# Shaping a nanobody against SdhE

The target is the FAD assembly factor SdhE from Gammaproteobacteria: MHSEPETRNSKLRQLRWRCRRGMLELDILLEGFLQHGYEALDGGQRADFERLLALPDQELLEYLLGTRTSTEGSLAHVIACIRNTSVF

The starting binder is a 118-residue nanobody: QVQLVESGGGLVRPGGSLRLSCAASGSDSIILQMGWYRQAPGKQRELVARITLSGYIEYADSVKGRFTISRDNAKNAVYLQMNSLKPEDTAVYYCNAIILGNFPREYWGQGTQVTVSS

Computed backbone of the complex, before any changes:
Amino acid sequence: MHSEPETRNSKLRQLRWRCRRGMLELDILLEGFLQHGYEALDGGQRADFERLLALPDQELLEYLLGTRTSTEGSLAHVIACIRNTSVF
Amino acid sequence: QVQLVESGGGLVRPGGSLRLSCAASGSDSIILQMGWYRQAPGKQRELVARITLSGYIEYADSVKGRFTISRDNAKNAVYLQMNSLKPEDTAVYYCNAIILGNFPREYWGQGTQVTVSS
Repeated sequence: MHSEPETRNSKLRQLRWRCRRGMLELDILLEGFLQHGYEALDGGQRADFERLLALPDQELLEYLLGTRTSTEGSLAHVIACIRNTSVF
Repeated sequence: QVQLVESGGGLVRPGGSLRLSCAASGSDSIILQMGWYRQAPGKQRELVARITLSGYIEYADSVKGRFTISRDNAKNAVYLQMNSLKPEDTAVYYCNAIILGNFPREYWGQGTQVTVSS
């Protein structure tokens, strides 16, 4: 009995690697989002999430703590999704 | 329920020093960042210094070399050592914290007055 497609499992493993930044604040927030909020994103929003993961750690942290605001509306939306997802 | 309580403000002459303290209470959640902002009359509130859980520190350019931020994670406290104070440092100083909780949320203290004057 197979519970999930092979491609989705591989993608989630790839994302888990990219979410482990070695910075405690980011690890907490990103891993929590991957577990509790990522699956609710649509395909365009998932692409935007991956764009966020490509940012340097300090820039990404500023977005996720709310001390920096993105002027790109689609990125701002995904940032808000992360900031509004429980890490528990 | 979360409260940030500042202390250490006051009146000091130019060139003097003050140490501000702030303690967070009412939450047992992880504090992701603590910091200090200030607001002078007629001006917008501005960042003075912030320190993250992992130890990253940012200072406003106007205070670099004169102010030092530190935190005590066991006490959920943040400190601002202010040296070589100038009249332009006169402002209400606000403690700020970003606390994980269920969602990262920003909290503010009530502010403490710092006045640098002859």

The site includes the target's helical residues L24, E25, I28, L29, Q58, L61, E62, L64, L65, R83 and N84, along with loop residue T67 and the tail from T85 to F88. Numbering runs sequentially along each chain, without an antibody scheme.

All structures and shifts in binding here are computed, and none has been checked by experiment. Every change is made in the binder and compared with the baseline, the best design so far.

## 1. What does L32I+P104F do?

L32, in CDR1, rests against target E25, L29 and L65, while P104, in CDR3, touches target L29. Computed binding goes down, and the starting design remains the baseline. The variant has no reliable pose, so contacts cannot show which change is responsible.

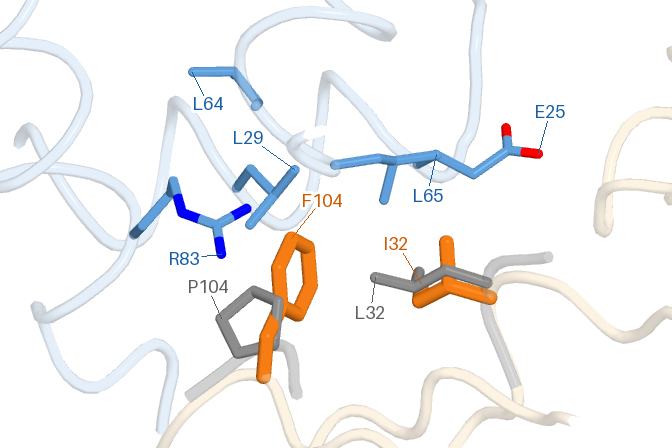
L32I+P104F near target E25, L29, L65 and R83, with old side chains gray, new ones orange and target residues blue. The close-ups each come from a single predicted structure, whose polar contacts are dashed; the discussion ignores those that don't recur across predictions.

## 2. What about L32I+F103L?

The same CDR1 change is paired with a smaller replacement for F103, which lies along target N84, T85 and S86. The pair is predicted to bind far worse and is dropped. Again the pose is uncertain. Sharing L32I with round 1 casts suspicion on isoleucine's shape without proving the case.

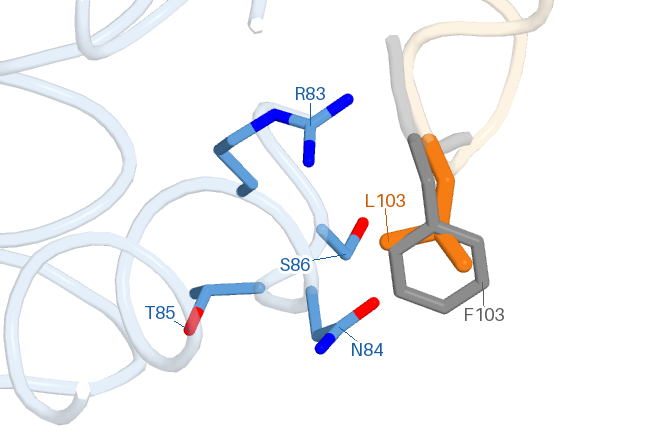
F103L beside target R83, N84, T85 and S86.

## 3. How does L100I+G101R fare?

In CDR3, L100 contacts target I28 and V87, and G101 grazes target F88. Computed binding is essentially unchanged, so the baseline stays. I100 keeps V87 but loses I28, and R101 still only brushes F88. New contacts elsewhere, including binder I30 with target I28 and F88, may offset the loss.

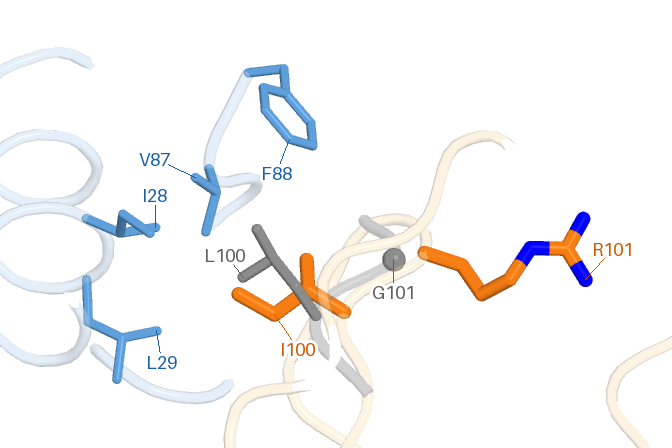
L100I+G101R near target I28, V87 and F88.

## 4. What happens with P104L?

P104 sits against target L29. With leucine there, the design is predicted to bind better and becomes the baseline. L104 touches target L29 and R83 and forms a backbone-to-backbone hydrogen bond with R83, while binder L100 trades target I28 for L29. Proline has no backbone NH to donate, so supplying one probably contributes to the gain.

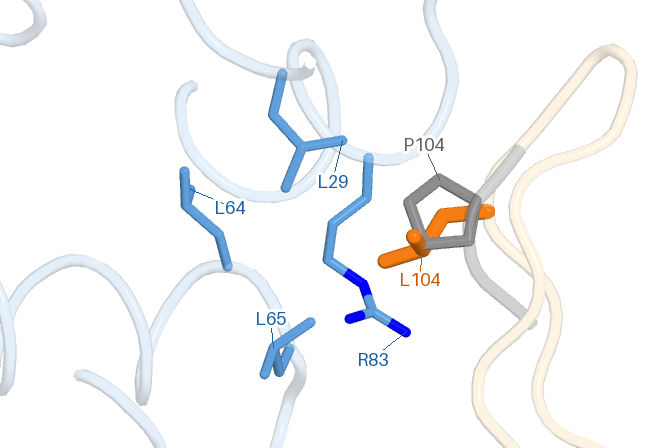
P104L among target L29, L64, L65 and R83.

## 5. What is the effect of S54F?

S54, in CDR2, hydrogen-bonds to target E25 through its side chain and backbone. The change is expected to hurt and is set aside. F54 keeps the backbone bond and leans on target L24 and E25, but has no hydroxyl to offer the carboxylate. Binder L32 also loses target E25 and L65, and binder R50 loses its salt bridge to target E62, suggesting that the ring shifts the whole fit.

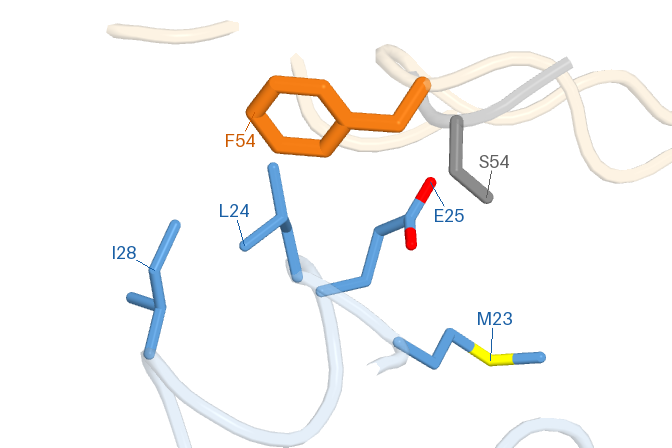
S54F next to target M23, L24 and E25.

## 6. Where does R50Y+S54R+L100R lead?

R50 pairs with target E62 and touches T67, S54 bonds to target E25, and L100 meets target L29, V87 and F88. Computed binding falls sharply, leaving the baseline in place. No dependable pose emerges. Removing a salt bridge, losing a hydroxyl and putting charge on a hydrophobic patch could each contribute.

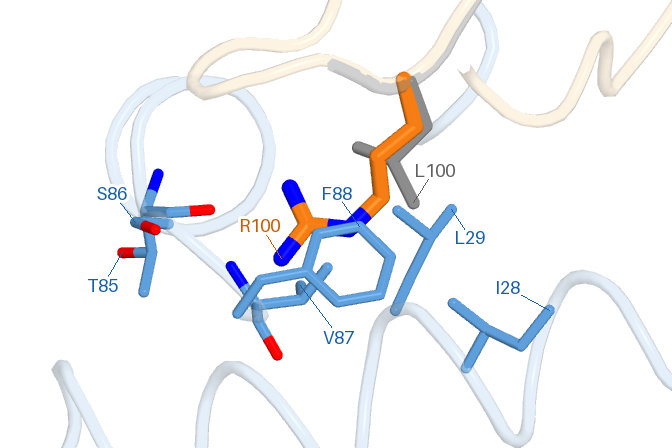
L100R near target L29, V87 and F88, with the variant laid onto the earlier design's pose.

## 7. What comes of L100V+F103G?

Both CDR3 residues shrink: L100, which contacts target L29, V87 and F88, and F103, which now rests on target N84. The design is predicted to bind far better and is the new baseline.

V100 retains L29 and V87, while G103 only skims target R83 through S86. Binder G101 gains a backbone-to-backbone hydrogen bond with target V87, and binder N102 bonds to target S86. Less bulk probably lets the loop settle along the tail, though neither change can be credited alone.

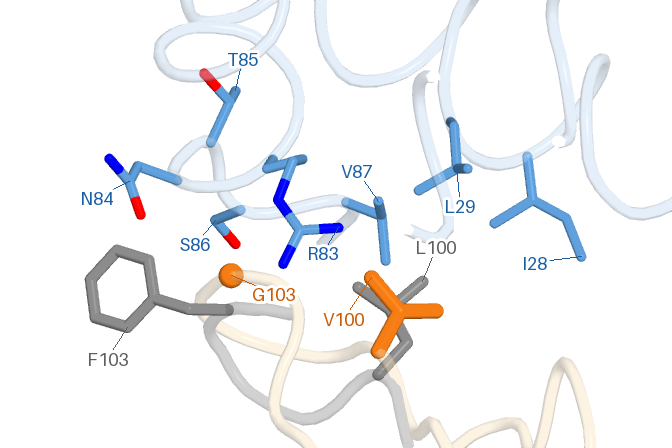
L100V+F103G near target L29 and the stretch from R83 to V87.

## 8. What does L32D+T52I+S54G do?

L32 contacts target E25, L29 and L65, and both T52 and S54 hydrogen-bond to E25. Together the changes are expected to hurt badly, and they are discarded. The pose is unresolved, but a plausible explanation is that E25 loses hydroxyl partners while acquiring a like-charged neighbor.

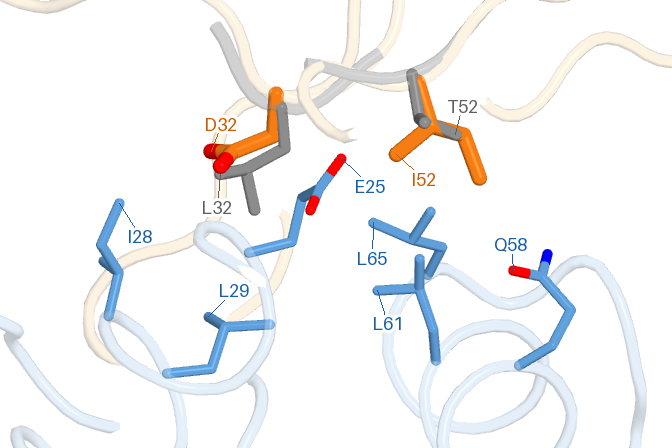
L32D+T52I near target E25, L29, L61 and L65, with the variant laid onto the earlier design's pose.

## 9. How about L32V+G101S+N102I?

L32 spans target E25, L29 and L65, while G101 and N102 bond to target V87 and S86, respectively. Computed binding drops steeply, and the baseline holds. V32 reaches only E25, S101 and I102 merely brush the tail, and binder R50's salt bridge disappears. Both the shorter CDR1 side chain and the lost tail bonds may matter.

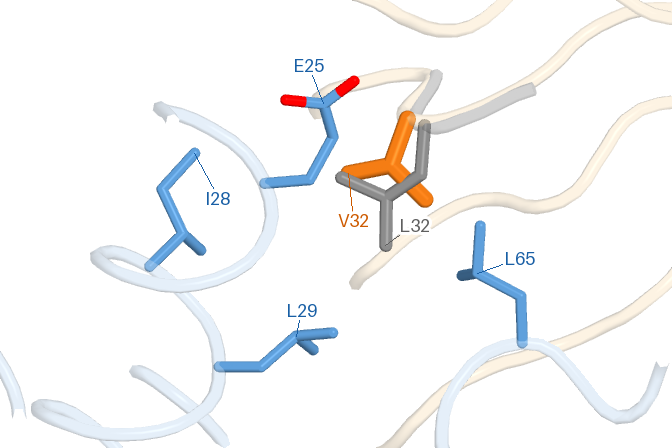
L32V facing target E25, I28, L29 and L65.

## 10. What happens with L32R alone?

Arginine replaces the leucine lying against target E25, L29 and L65. The variant is predicted to bind far worse and is not kept. It has no trustworthy pose. Although arginine could in principle pair with E25, a long, charged side chain probably fits poorly between the target's leucines.

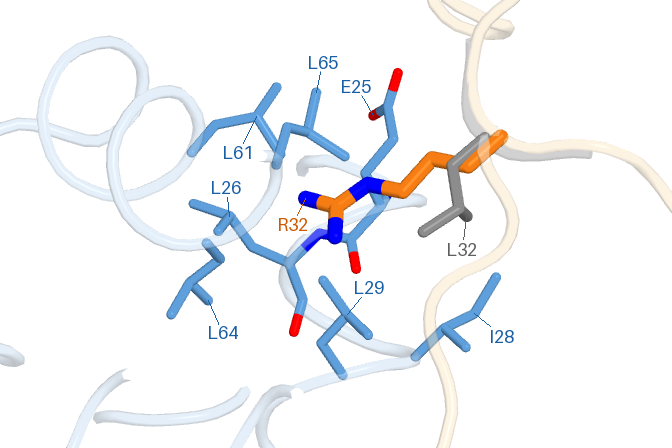
L32R near target E25, L29, L61 and L65, with the variant laid onto the earlier design's pose.

## 11. And L32N?

Asparagine is neutral and close in size to the leucine touching target E25, L29 and L65. Computed binding again goes far down, so leucine stays. No pose can be assigned with confidence, but the result suggests that this spot needs hydrophobic character as well as suitable size.

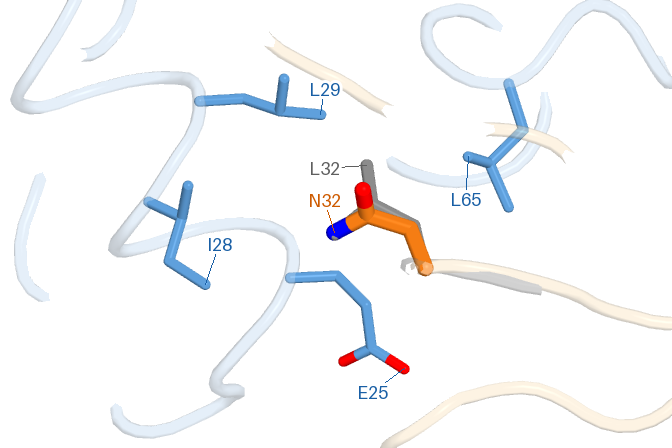
L32N near target E25, L29 and L65, with the variant laid onto the earlier design's pose.

## 12. What about L32S?

Serine puts a small hydroxyl-bearing group where leucine meets target E25, L29 and L65. This too is expected to hurt greatly, and the baseline is retained. The pose remains uncertain, though serine is probably too short and polar to cover the target's leucines.

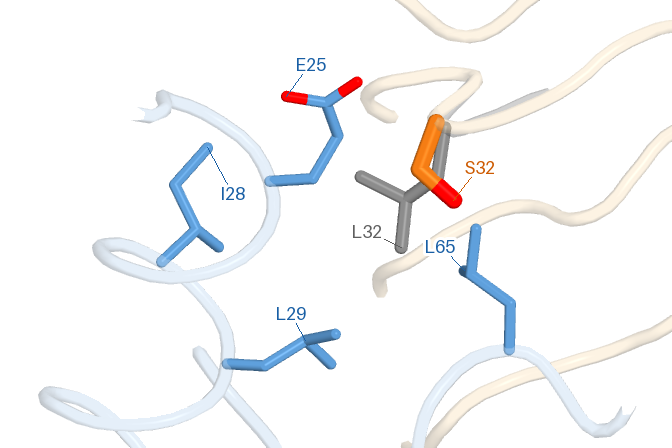
L32S beside target E25, I28, L29 and L65.

## 13. What is the effect of L104P?

This restores the original proline in place of L104, which touches target L29 and R83 and bonds to R83's backbone. The reversal is predicted to bind far worse and is rejected. P104 still touches both residues, but the hydrogen bond is gone, as are those from binder G101 and N102 to the tail. Despite a new bond between binder G103 and target T85, proline appears to disrupt the loop's backbone pairing.

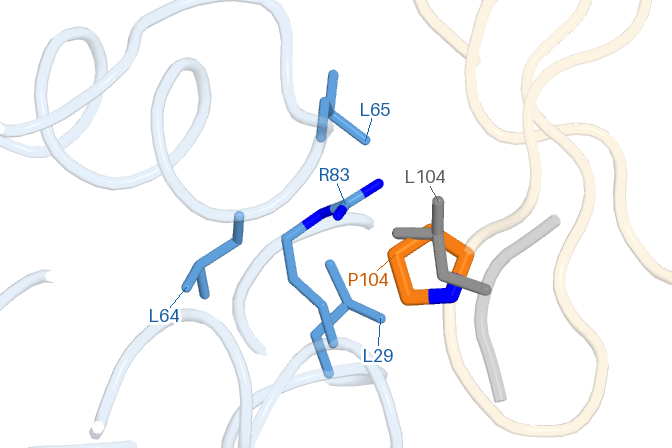
L104P among target L29, L64, L65 and R83.

## 14. How does T52V fare?

T52 touches and hydrogen-bonds to target E25, and valine swaps its hydroxyl for a methyl. Computed binding goes down by a wide margin, so the baseline stands. V52 touches E25 without bonding to it. Binder R50, V100 and G101 also lose their links to target E62, L29 and V87, respectively. The cost may therefore reflect a broader shift in fit as much as the missing hydroxyl.

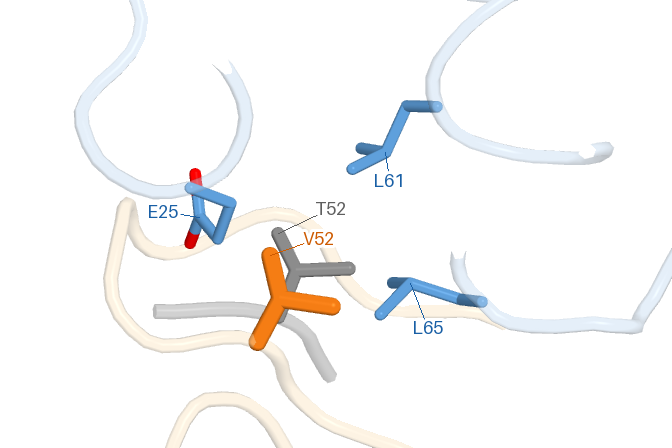
T52V near target E25, L61 and L65.

## 15. What does G101Q do?

G101 pairs its backbone with that of target V87. Glutamine is expected to hurt, and glycine is kept. Q101 only grazes target S86, and binder N102 loses its bond to that residue. Glycine may permit a close approach that a side chain hinders. Arginine was tolerated here in round 3, but the V87 bond had not yet formed.

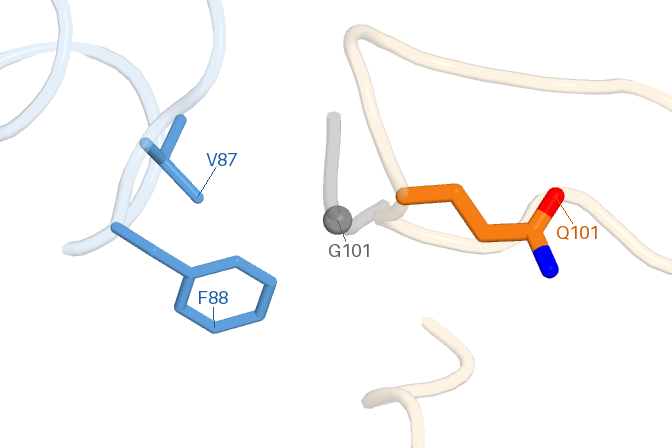
G101Q beside target V87 and F88.

## 16. What comes of T52L+G103T?

T52 contacts and bonds to target E25, while G103 skims target R83 through S86. Computed binding goes up, and this design takes over as the baseline. L52 lies against E25, T103 rests on N84, and binder N102 gains a backbone-to-backbone bond with S86, although binder Y56 leaves target Q58.

The hydroxyl at 52 is thus dispensable in this combination. Closer pairing with the tail may compensate, or leucine may fit better than valine, but the paired changes leave this open.

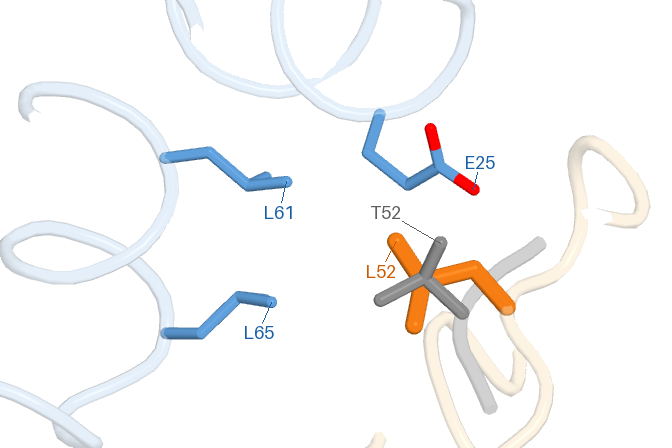
T52L near target E25, L61 and L65.

## 17. What happens with S29G+T103S+L104V?

Binder S29, in CDR1, grazes target F88, and T103 rests on target N84. L104 touches target L29 and R83 and bonds to R83's backbone. The combination is predicted to bind better and becomes the baseline. G29 and S103 have the same contacts as their predecessors, while V104 loses target L29 but keeps its contact and bond with R83. These contacts do not explain the gain.

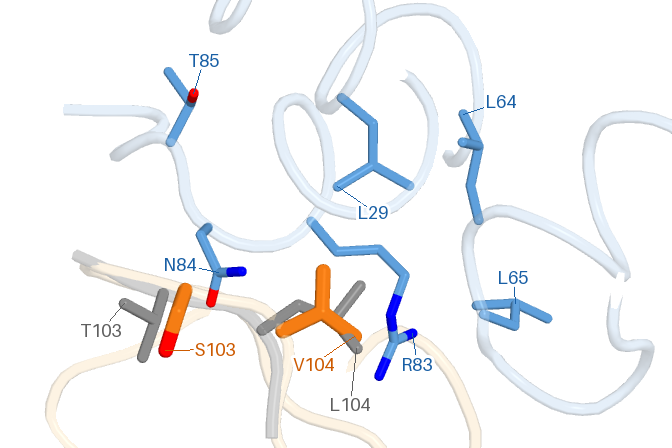
L104V+T103S near target L29, R83, N84 and T85.

## What does SdhE want from a binder?

The best design overall comes from round 17 and carries S29G+T52L+L100V+F103S+P104V relative to the start. It has a confidently modelled interface and is predicted to bind far better than the starting nanobody.

Its sequence is: QVQLVESGGGLVRPGGSLRLSCAASGSDGIILQMGWYRQAPGKQRELVARILLSGYIEYADSVKGRFTISRDNAKNAVYLQMNSLKPEDTAVYYCNAIIVGNSVREYWGQGTQVTVSS

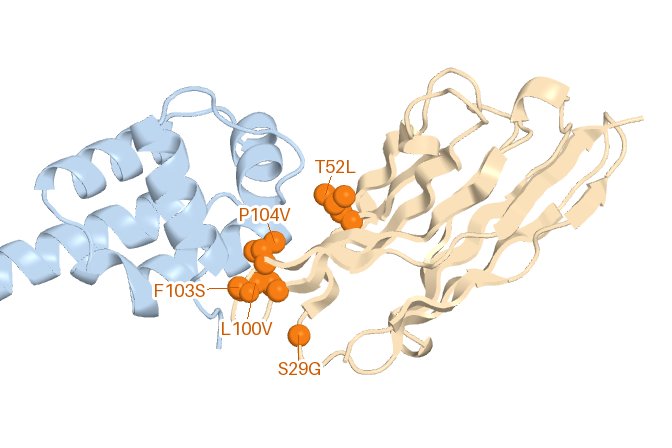
The final complex, with the target pale blue, the binder pale orange and side chains that differ from the start as orange spheres.

On the helices, the predictions favor hydrophobic cover with well-placed polar partners. Binder L32 contacts target E25, L29 and L65, and every variant replacing it has lower computed binding. Binder I30, L53 and I98 cover target I28, L24 and L65, respectively. Target E25 takes hydrogen bonds from binder S54 and the backbone of binder L53, while target E62 pairs with binder R50. At binder position 52, leucine is favored together with G103T, whereas valine alone is not.

Along the target's R83 to V87 stretch, the predictions favor a compact CDR3 that pairs backbone to backbone. That means valine at 100, glycine at 101, asparagine at 102, a small residue at 103, and leucine or valine at 104. They argue against polar or charged residues at 32, an aromatic ring at 54, glutamine at 101 and proline at 104.